# Antibody variants against a glyoxalase-like protein

The target was a glyoxalase/bleomycin resistance-like N-terminal domain-containing protein from the Bacteroidota/Chlorobiota group.

Target sequence: MKQIFINLPVKDVEKSMNFYKHLGFTVNPLFSFNDQKCMVWSDQIYVMLQTHDMFKSGNKKKLANAKTSTIATFTLPVQSIEVMNDIVAKGIKAGGTAPTQTIDEGFMQIRNIEDLDGHHWAVIYLDLDKFKKITGKQ

The site was a largely hydrophobic loop with polar residues at either end, together with nearby strands and helices. The binder was an antibody Fv, numbered here sequentially along each chain.

Starting design: VH: QITLKESGPTLVKPTQTLTLTCTFSGFSVDDMNVQVSWIRQPPGKALEWLASIIGGFMKYNNPSLKSRLTVTKDTSKNQVVLTMTNMDPVDTATYYCARLRANVKTETLSEVWGQGTLVTVSS VL: DIQMTQSPSSLSTSVGDRVTITCRASQGISDDLAWYQQKPGKAPKLLIYAASSLESGVASRFSGSGSGTDFTFTISSLQPEDVATYFCQQSYTRGKTFGQGTKLEIK

Here is the predicted structure of the unmutated complex.
């Protein structure tokens, strides 16, 4: 089965691990050390929180500051508006920021949360019944 | 039942390459919750971790031994192989393979060691 | 690389006595500390993981405590079968490091 590991540079792997646990990630301890934490979304989707030194060891390019420059947004679909708001509230309590207001497009609501280092996550609720009505009956 | 057993030569000459095979049963090396490690112990001395393979693909070697160590696997044969180049008399030790548990309270997999094999490096 | 310093290097005491062995890490390792028992000619046997958790099938007279840099291993009442060498091991970093060991003997 195909897997993906997404590496994110962070200032403090322990604090970032705690933030991601509040978003609903679990930890794989065998892949977790003092310089990285393996955050598990599913058996196929992993986020590796790495110190700057560990991240740079595999890449010669200048490390971007995610608080001022963004090249990627990661999206977490959720089953309800209540779950969406709960995740964002827990993320803020764990030290994240929510720089924008809720985006409501009728059939879809989006809330954004940034981690401790500015990495951008979108939490999305899609109302399937409203979506099907807008795109035609199926 | 979980078992591991080391096999390979017991006598190696200086500068030769040592190849040791860990044959195991009862688990898959490709499991994301499994780590297979090689550890050695010179006579009368402390244990020294050599290398690990985790989830069947993530490999870590003891940095003091640098590129001397290579770990490979054969999932179909339930084997993990250690190769160590440029052997020297100071490398004389008992070599163990083990499925080391994660060192956390939530892990339920037990730790299992092979019986070890003594490798003597002598001219 | 993290150095693990055990104390004492050897210990001789009587059956029924309380045994205490310490292990100090050269830097903080949280609770990523394990204790092993090794008898002559045998592979190491894990006794304690995560500083204080008892491995399945290990007698309750064995215990561990500590966090950060200072850790303690205790045998509450020494038994004849406990004659062995005991090692601590850290797994906080990628490189695992073992202490030099404490040889335990009965008077």
């Amino acid at each position: 089965m195909k897997q993906i590991f997404i590496n994110l540079p962070v200032k403090d792997v322990e604090k970032s691990m705690n933030f991601y646990k509040h978003l609903g990630f679990t930890v794989n301890p065998l892949f977790s050390f003092n310089d990285q934490k393996c955050m598990v979304w599913s058996d196929q989707i992993y986020v590796m929180l790495q110190t700057h030194d560990m991240f740079k060891s595999g890449n010669k390019k200048k490390l971007a500051n995610a608080k001022t420059s963004t090249i990627a947004t990661f999206t977490l679909p959720v089953q309800s508006i209540e779950v969406m708001n709960d995740i964002v509230a827990k993320g803020i309590k764990a030290g994240g920021t929510a720089p924008t207001q809720t985006i409501d497009e009728g059939f879809m609501q989006i809330r954004n949360i940034e981690d401790l280092d500015g990495h951008h996550w979108a939490v999305i609720y899609l109302d399937l019944d409203k979506f099907k009505k807008i795109t035609g009956k199926q | 039942q979980i078992t591991l057993k080391e096999s390979g030569p017991t006598l190696v000459k200086p500068t030769q390459t040592l190849t040791l095979t860990c044959t195991f049963s009862g688990f898959s090396v490709d499991d994301m919750n499994v780590q297979v490690s090689w550890i050695r112990q010179p006579p009368g001395k402390a244990l020294e971790w050599l290398a690990s393979i985790i989830g069947g693909f993530m490999k870590y070697n003891n940095p003091s031994l640098k590129s001397r160590l290579t770990v490979t696997k054969d999932t179909s044969k339930n084997q993990v192989v250690l190769t160590m180049t440029n052997m020297d008399p100071v490398d004389t030790a008992t070599y163990y393979c083990a499925r080391l548990r994660a060192n956390v309270k939530t892990e339920t997999l037990s730790e299992v060691w092979g019986q070890g094999t003594l490798v003597t490096v002598s001219s | 690389d993290i150095q693990m310093t055990q104390s004492p290097s050897s210990l001789s005491t009587s059956v029924g006595d309380r045994v205490t062995i310490t292990c100090r890490a050269s830097q903080g390792i949280s609770d990523d500390l394990a204790w092993y028992q090794q008898k002559p000619g045998k592979a190491p046997k894990l006794l304690i993981y995560a500083a204080s958790s008892l491995e399945s099938g290990v007698a309750s007279r064995f215990s561990g405590s500590g966090s950060g840099t200072d850790f303690t291993f205790t045998i509450s009442s020494l038994q004849p079968e406990d004659v062995a060498t005991y090692f601590c091991q850290q797994s906080y970093t990628r490189g695992k490091t073992f202490g030099q060991g404490t040889k335990l003997e009965i008077k």

The VH domain covered target Pro29, Leu30, Phe31 and Phe33, while VL met the end of the loop, from target Phe33 to Asp35. Each trial made one mutation in the parent sequence, meaning the best design up to that point. All structures and binding outcomes described here were computed, not measured.

## Trial 1: VH Y60L

The binder was altered by Y60L in CDR-H2, and its predicted grip on the target tightened. VH Tyr60 had rested against target Phe33. Leucine kept that contact, and neighbouring VH Met58 now reached the same ring. The smaller aliphatic side chain may have let the ring settle between the two residues. Y60L was carried forward.

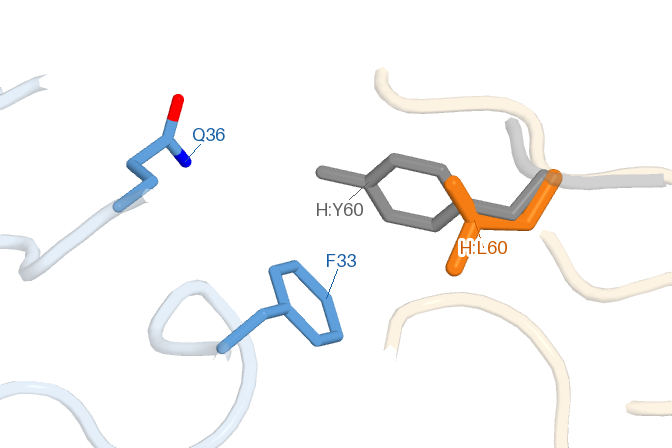
VH Y60L is shown with the old side chain in gray, the new one in orange, and target Phe33 and Gln36 in blue. Each close-up shows one of several predicted models, with close polar atoms joined by dashes; a bond that most other predictions lack is treated as absent in the text.

## Trial 2: VL R94S

Given R94S in CDR-L3, the binder was expected to bind far worse than the parent sequence. VL Arg94 had lain against target Phe33, Asp35 and Met54, forming a salt bridge with Asp35 and a hydrogen bond to Gln36. The serine variant could not be placed reliably on the target, so its contacts were unknown. Serine has neither the reach nor the charge of arginine, which probably explained the loss. Arginine was retained.

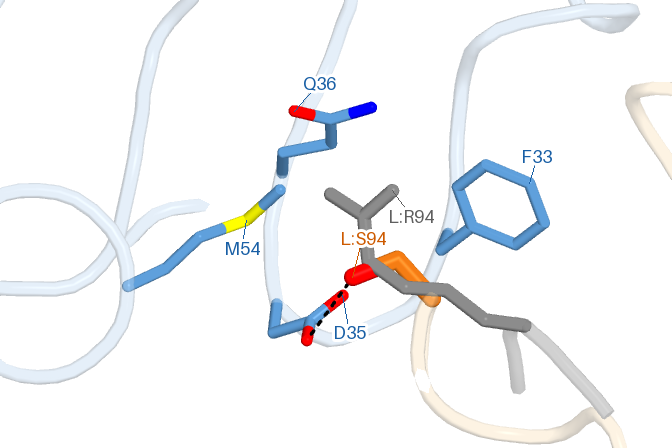
VL R94S is shown with target Phe33, Asp35, Gln36 and Met54.

## Trial 3: VL R94T

The predicted binding outlook for R94T was strongly negative. Again, no dependable model of the complex emerged. Threonine is one methyl group larger than serine but still short and neutral, and it presumably could neither cover target Phe33 nor pair with Asp35 as arginine had. The parent sequence stood.

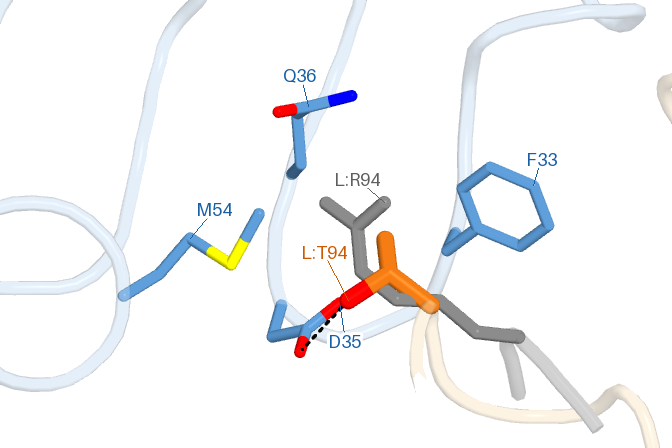
VL R94T appears beside target Phe33, Asp35, Gln36 and Met54.

## Trial 4: VH I54F

The I54F variant, in CDR-H2, was assessed next, and its modelled binding was much weaker than that of the parent sequence. VH Ile54 had contacted target Leu30 and Phe31. Phenylalanine touched both and added Phe33, so the contacts alone did not explain the result. A bulky, rigid ring may have fitted poorly against the loop even while touching more of it. Isoleucine stayed.

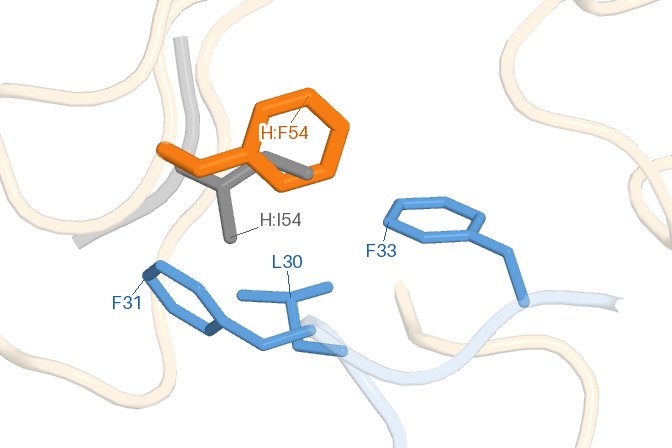
VH I54F is shown with target Leu30, Phe31 and Phe33.

## Trial 5: VH R101Y

CDR-H3 was altered by R101Y, which strengthened the binder's computed hold. VH Arg101 had only grazed target Leu30, and tyrosine made no consistent target contact, so the benefit appeared to be indirect.

Elsewhere, VH Asn33 gained a hydrogen bond to target Asn28, VH Leu100 met target Leu30, and VH Val104 exchanged its contact with target Pro29 for a backbone hydrogen bond to Thr26. VL Arg94 lost its contacts with target Gln36 and Met54. Tyrosine may have favored a CDR-H3 shape that seated VH better, outweighing those losses. R101Y joined Y60L in the parent sequence.

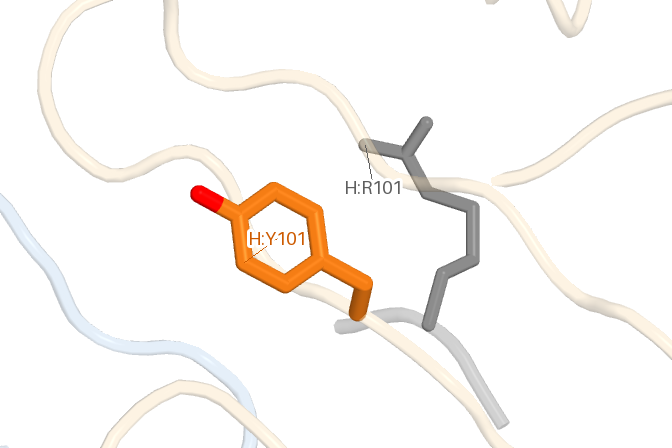
VH R101Y is shown with the old binder laid onto the new pose and no target residue close enough to be drawn.

## Trial 6: VH I54M

With I54M, the binder was expected to bind about as well as the parent sequence. Methionine kept isoleucine's contact with target Phe31 but gave up Leu30. Its flexible chain could perhaps adapt to a space that had not suited phenylalanine. The mutation was not kept.

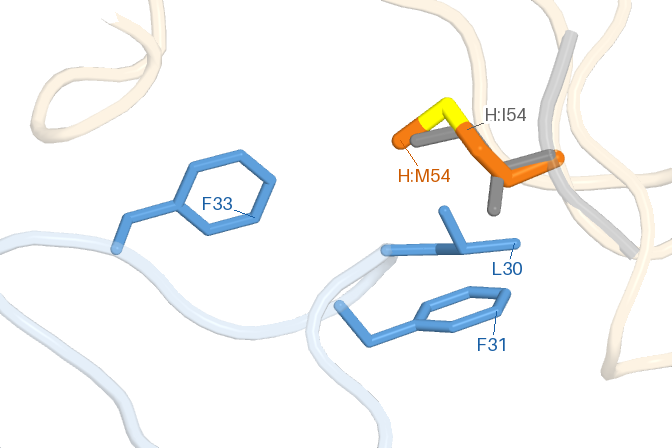
VH I54M appears with target Leu30, Phe31 and Phe33.

## Trial 7: VL K96S

For K96S in CDR-L3, the computed binding outlook was neutral. VL Lys96 had brushed target Phe33, whereas serine had no lasting contact. VL Asp32 also ceased to lie near the like-charged target Glu14. Either both changes were minor or they offset each other, and lysine was retained.

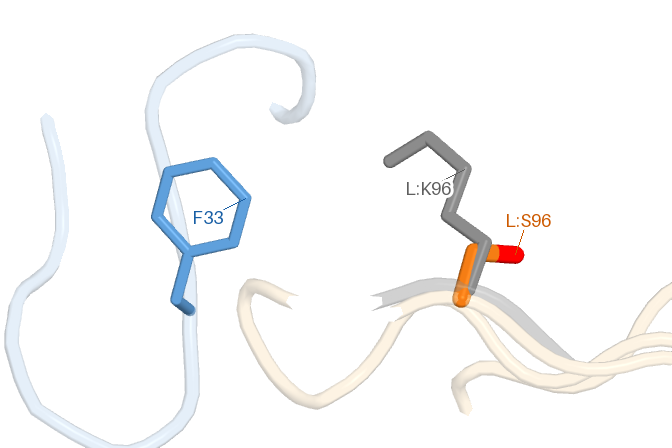
VL K96S is shown near target Phe33.

## Trial 8: VL S30T

When the S30T variant in CDR-L1 was assessed, its predicted binding was on par with that of the parent sequence. VL Ser30 had scarcely reached target Glu14, in a helix. Threonine, with its extra methyl group, made fuller contact, and the close approach of VL Asp32 to that glutamate disappeared. These changes at the rim of the site seemed to count for little, and serine stayed.

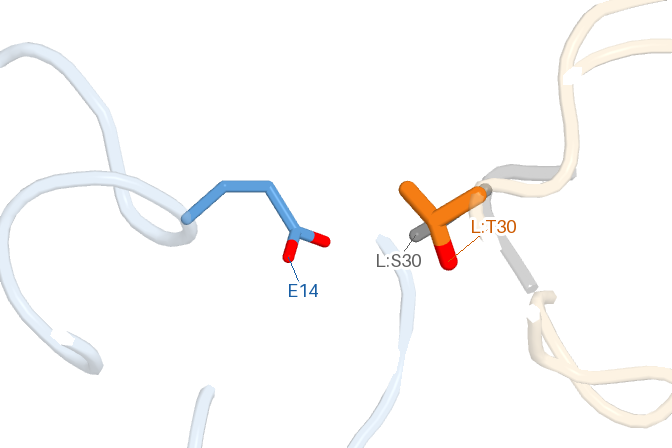
VL S30T is shown beside target Glu14.

## Trial 9: VH L109V

The binder was altered by L109V in CDR-H3, and its modelled grip remained much as it was. Leucine and the shorter valine both made only glancing contact with target Pro29, suggesting that there was little packing to lose. The parent sequence was unchanged.

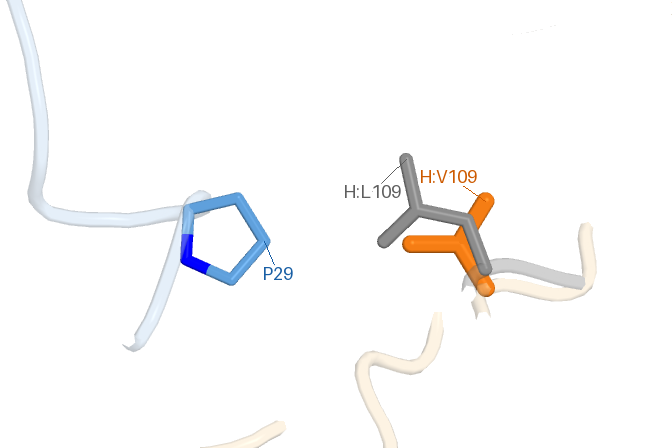
VH L109V appears near target Pro29.

## Trial 10: VL R94F

Given R94F, the binder was predicted to bind worse. In this parent sequence, VL Arg94 lay against target Phe33 and paired with Asp35. Phenylalanine preserved the Phe33 contact but could not form the salt bridge, and VH Met58 lost its own contact with target Phe33.

The penalty was milder than with serine or threonine, although those had been tried in an earlier parent sequence. Together, the variants suggested that a large side chain supplied useful packing and that arginine's charge added to it. Arginine was kept.

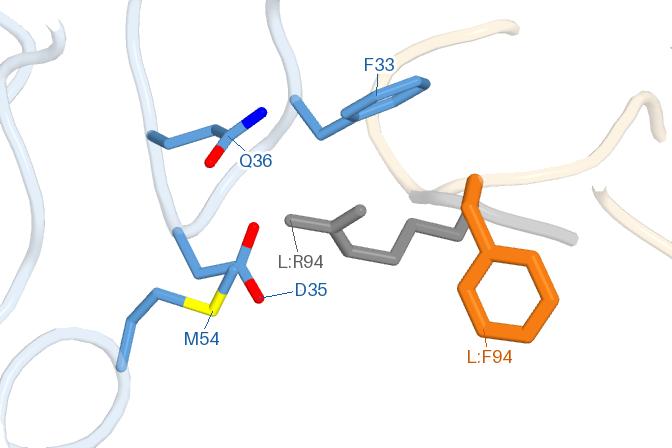
VL R94F is shown with target Phe33, Asp35, Gln36 and Met54.

## Trial 11: VL T93S

The modelled binding outlook for T93S in CDR-L3 was neutral. Both threonine and serine lightly touched target Phe33 and Asn34, so threonine's methyl group apparently contributed little. The mutation was not carried forward.

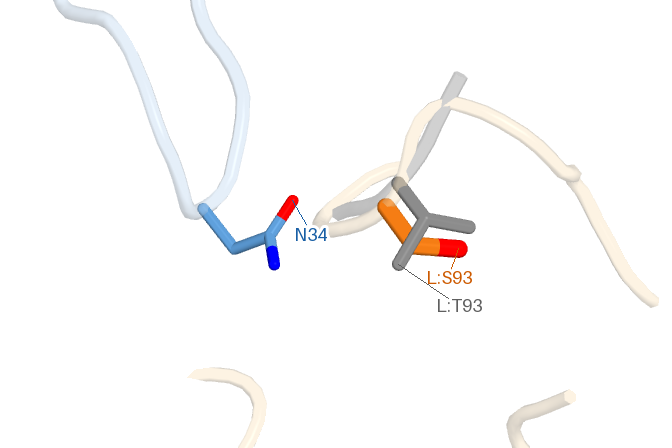
VL T93S is shown beside target Asn34.

## Trial 12: VH V34I

The V34I variant in CDR-H1 had computed binding comparable to that of the parent sequence. Valine had only skimmed target Leu30, and the longer isoleucine did no more. The added carbon seemed to find no useful target surface, and valine was retained.

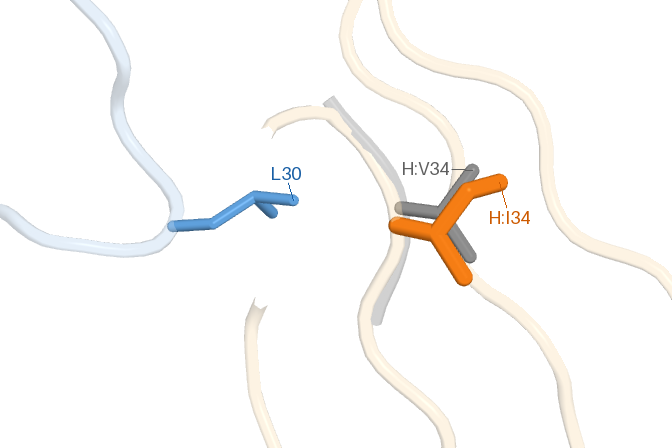
VH V34I appears near target Leu30.

## Trial 13: VH I54V

Altering the binder by I54V left its predicted hold about the same. Valine, though one carbon smaller, preserved the contacts with target Leu30 and Phe31. Taken with methionine and phenylalanine, this suggested that the position accepted branched or flexible hydrophobic chains more readily than an aromatic ring. Isoleucine remained.

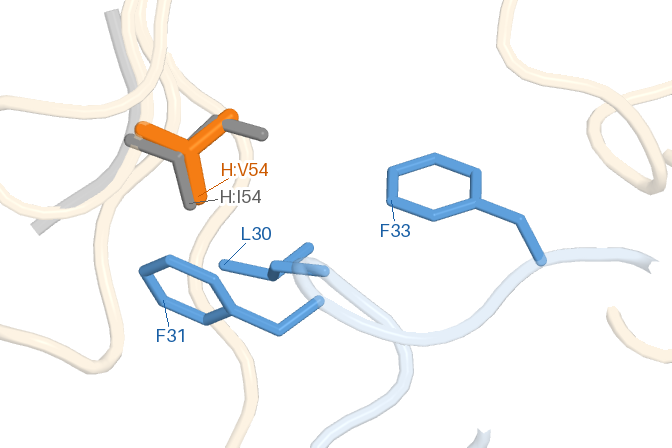
VH I54V is shown with target Leu30, Phe31 and Phe33.

## Trial 14: VH Q35L

With Q35L in CDR-H1, the binder was expected to bind much as before. VH Gln35 had sat against target Leu30, and leucine did likewise. The contact probably depended more on the similar size of these side chains than on their polarity. Glutamine stayed.

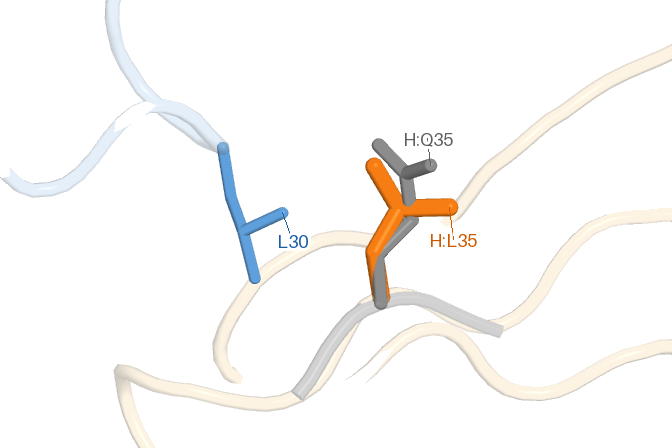
VH Q35L is shown beside target Leu30.

## The final design: VH Y60L + R101Y

The best design overall carried VH Y60L + R101Y. It was predicted to bind far better than the starting design, and its interface was modelled with confidence.

Final sequence: VH: QITLKESGPTLVKPTQTLTLTCTFSGFSVDDMNVQVSWIRQPPGKALEWLASIIGGFMKLNNPSLKSRLTVTKDTSKNQVVLTMTNMDPVDTATYYCARLYANVKTETLSEVWGQGTLVTVSS VL: DIQMTQSPSSLSTSVGDRVTITCRASQGISDDLAWYQQKPGKAPKLLIYAASSLESGVASRFSGSGSGTDFTFTISSLQPEDVATYFCQQSYTRGKTFGQGTKLEIK

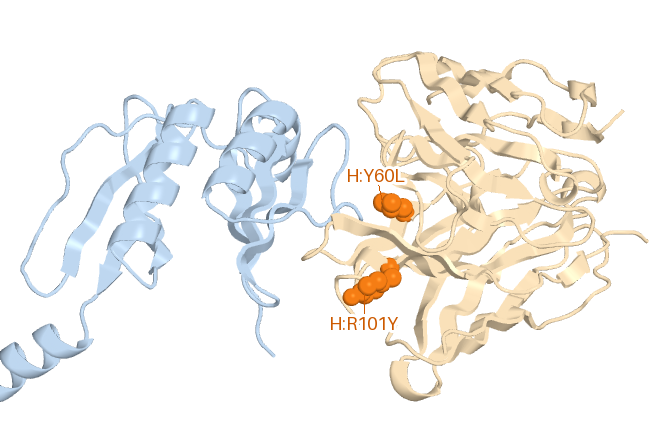
The whole final complex is shown with the target in pale blue, the binder in pale orange, and the side chains that differ from the start as orange spheres.

## What this target wanted from a binder

The predictions favored hydrophobic side chains of moderate size over the target loop. VH Leu100 and Ala102 covered target Leu30; VH Met32, Ile54 and Met58 joined VH Phe57 around target Phe31; and VH Met58 and Leu60 met target Phe33. Leucine was preferred to tyrosine at VH 60, while isoleucine, valine and methionine served similarly at VH 54. At VH 101, tyrosine was favored over arginine, apparently through its effect on other residues.

Polar contacts flanked this core. VH Met32 and Asn33 hydrogen-bonded to target Asn28, VH Val104 to target Thr26, and the backbone of VL Tyr92 to that of target Asn34. At VL 94, the predictions favored the long, positively charged arginine, which could both lie against target Phe33 and pair with Asp35.

The changes to avoid, by these predictions, were phenylalanine at VH 54 and neutral replacements at VL 94, especially short ones. The mutations tried at VH 34, 35 and 109 and at VL 30, 93 and 96 made little difference to expected binding.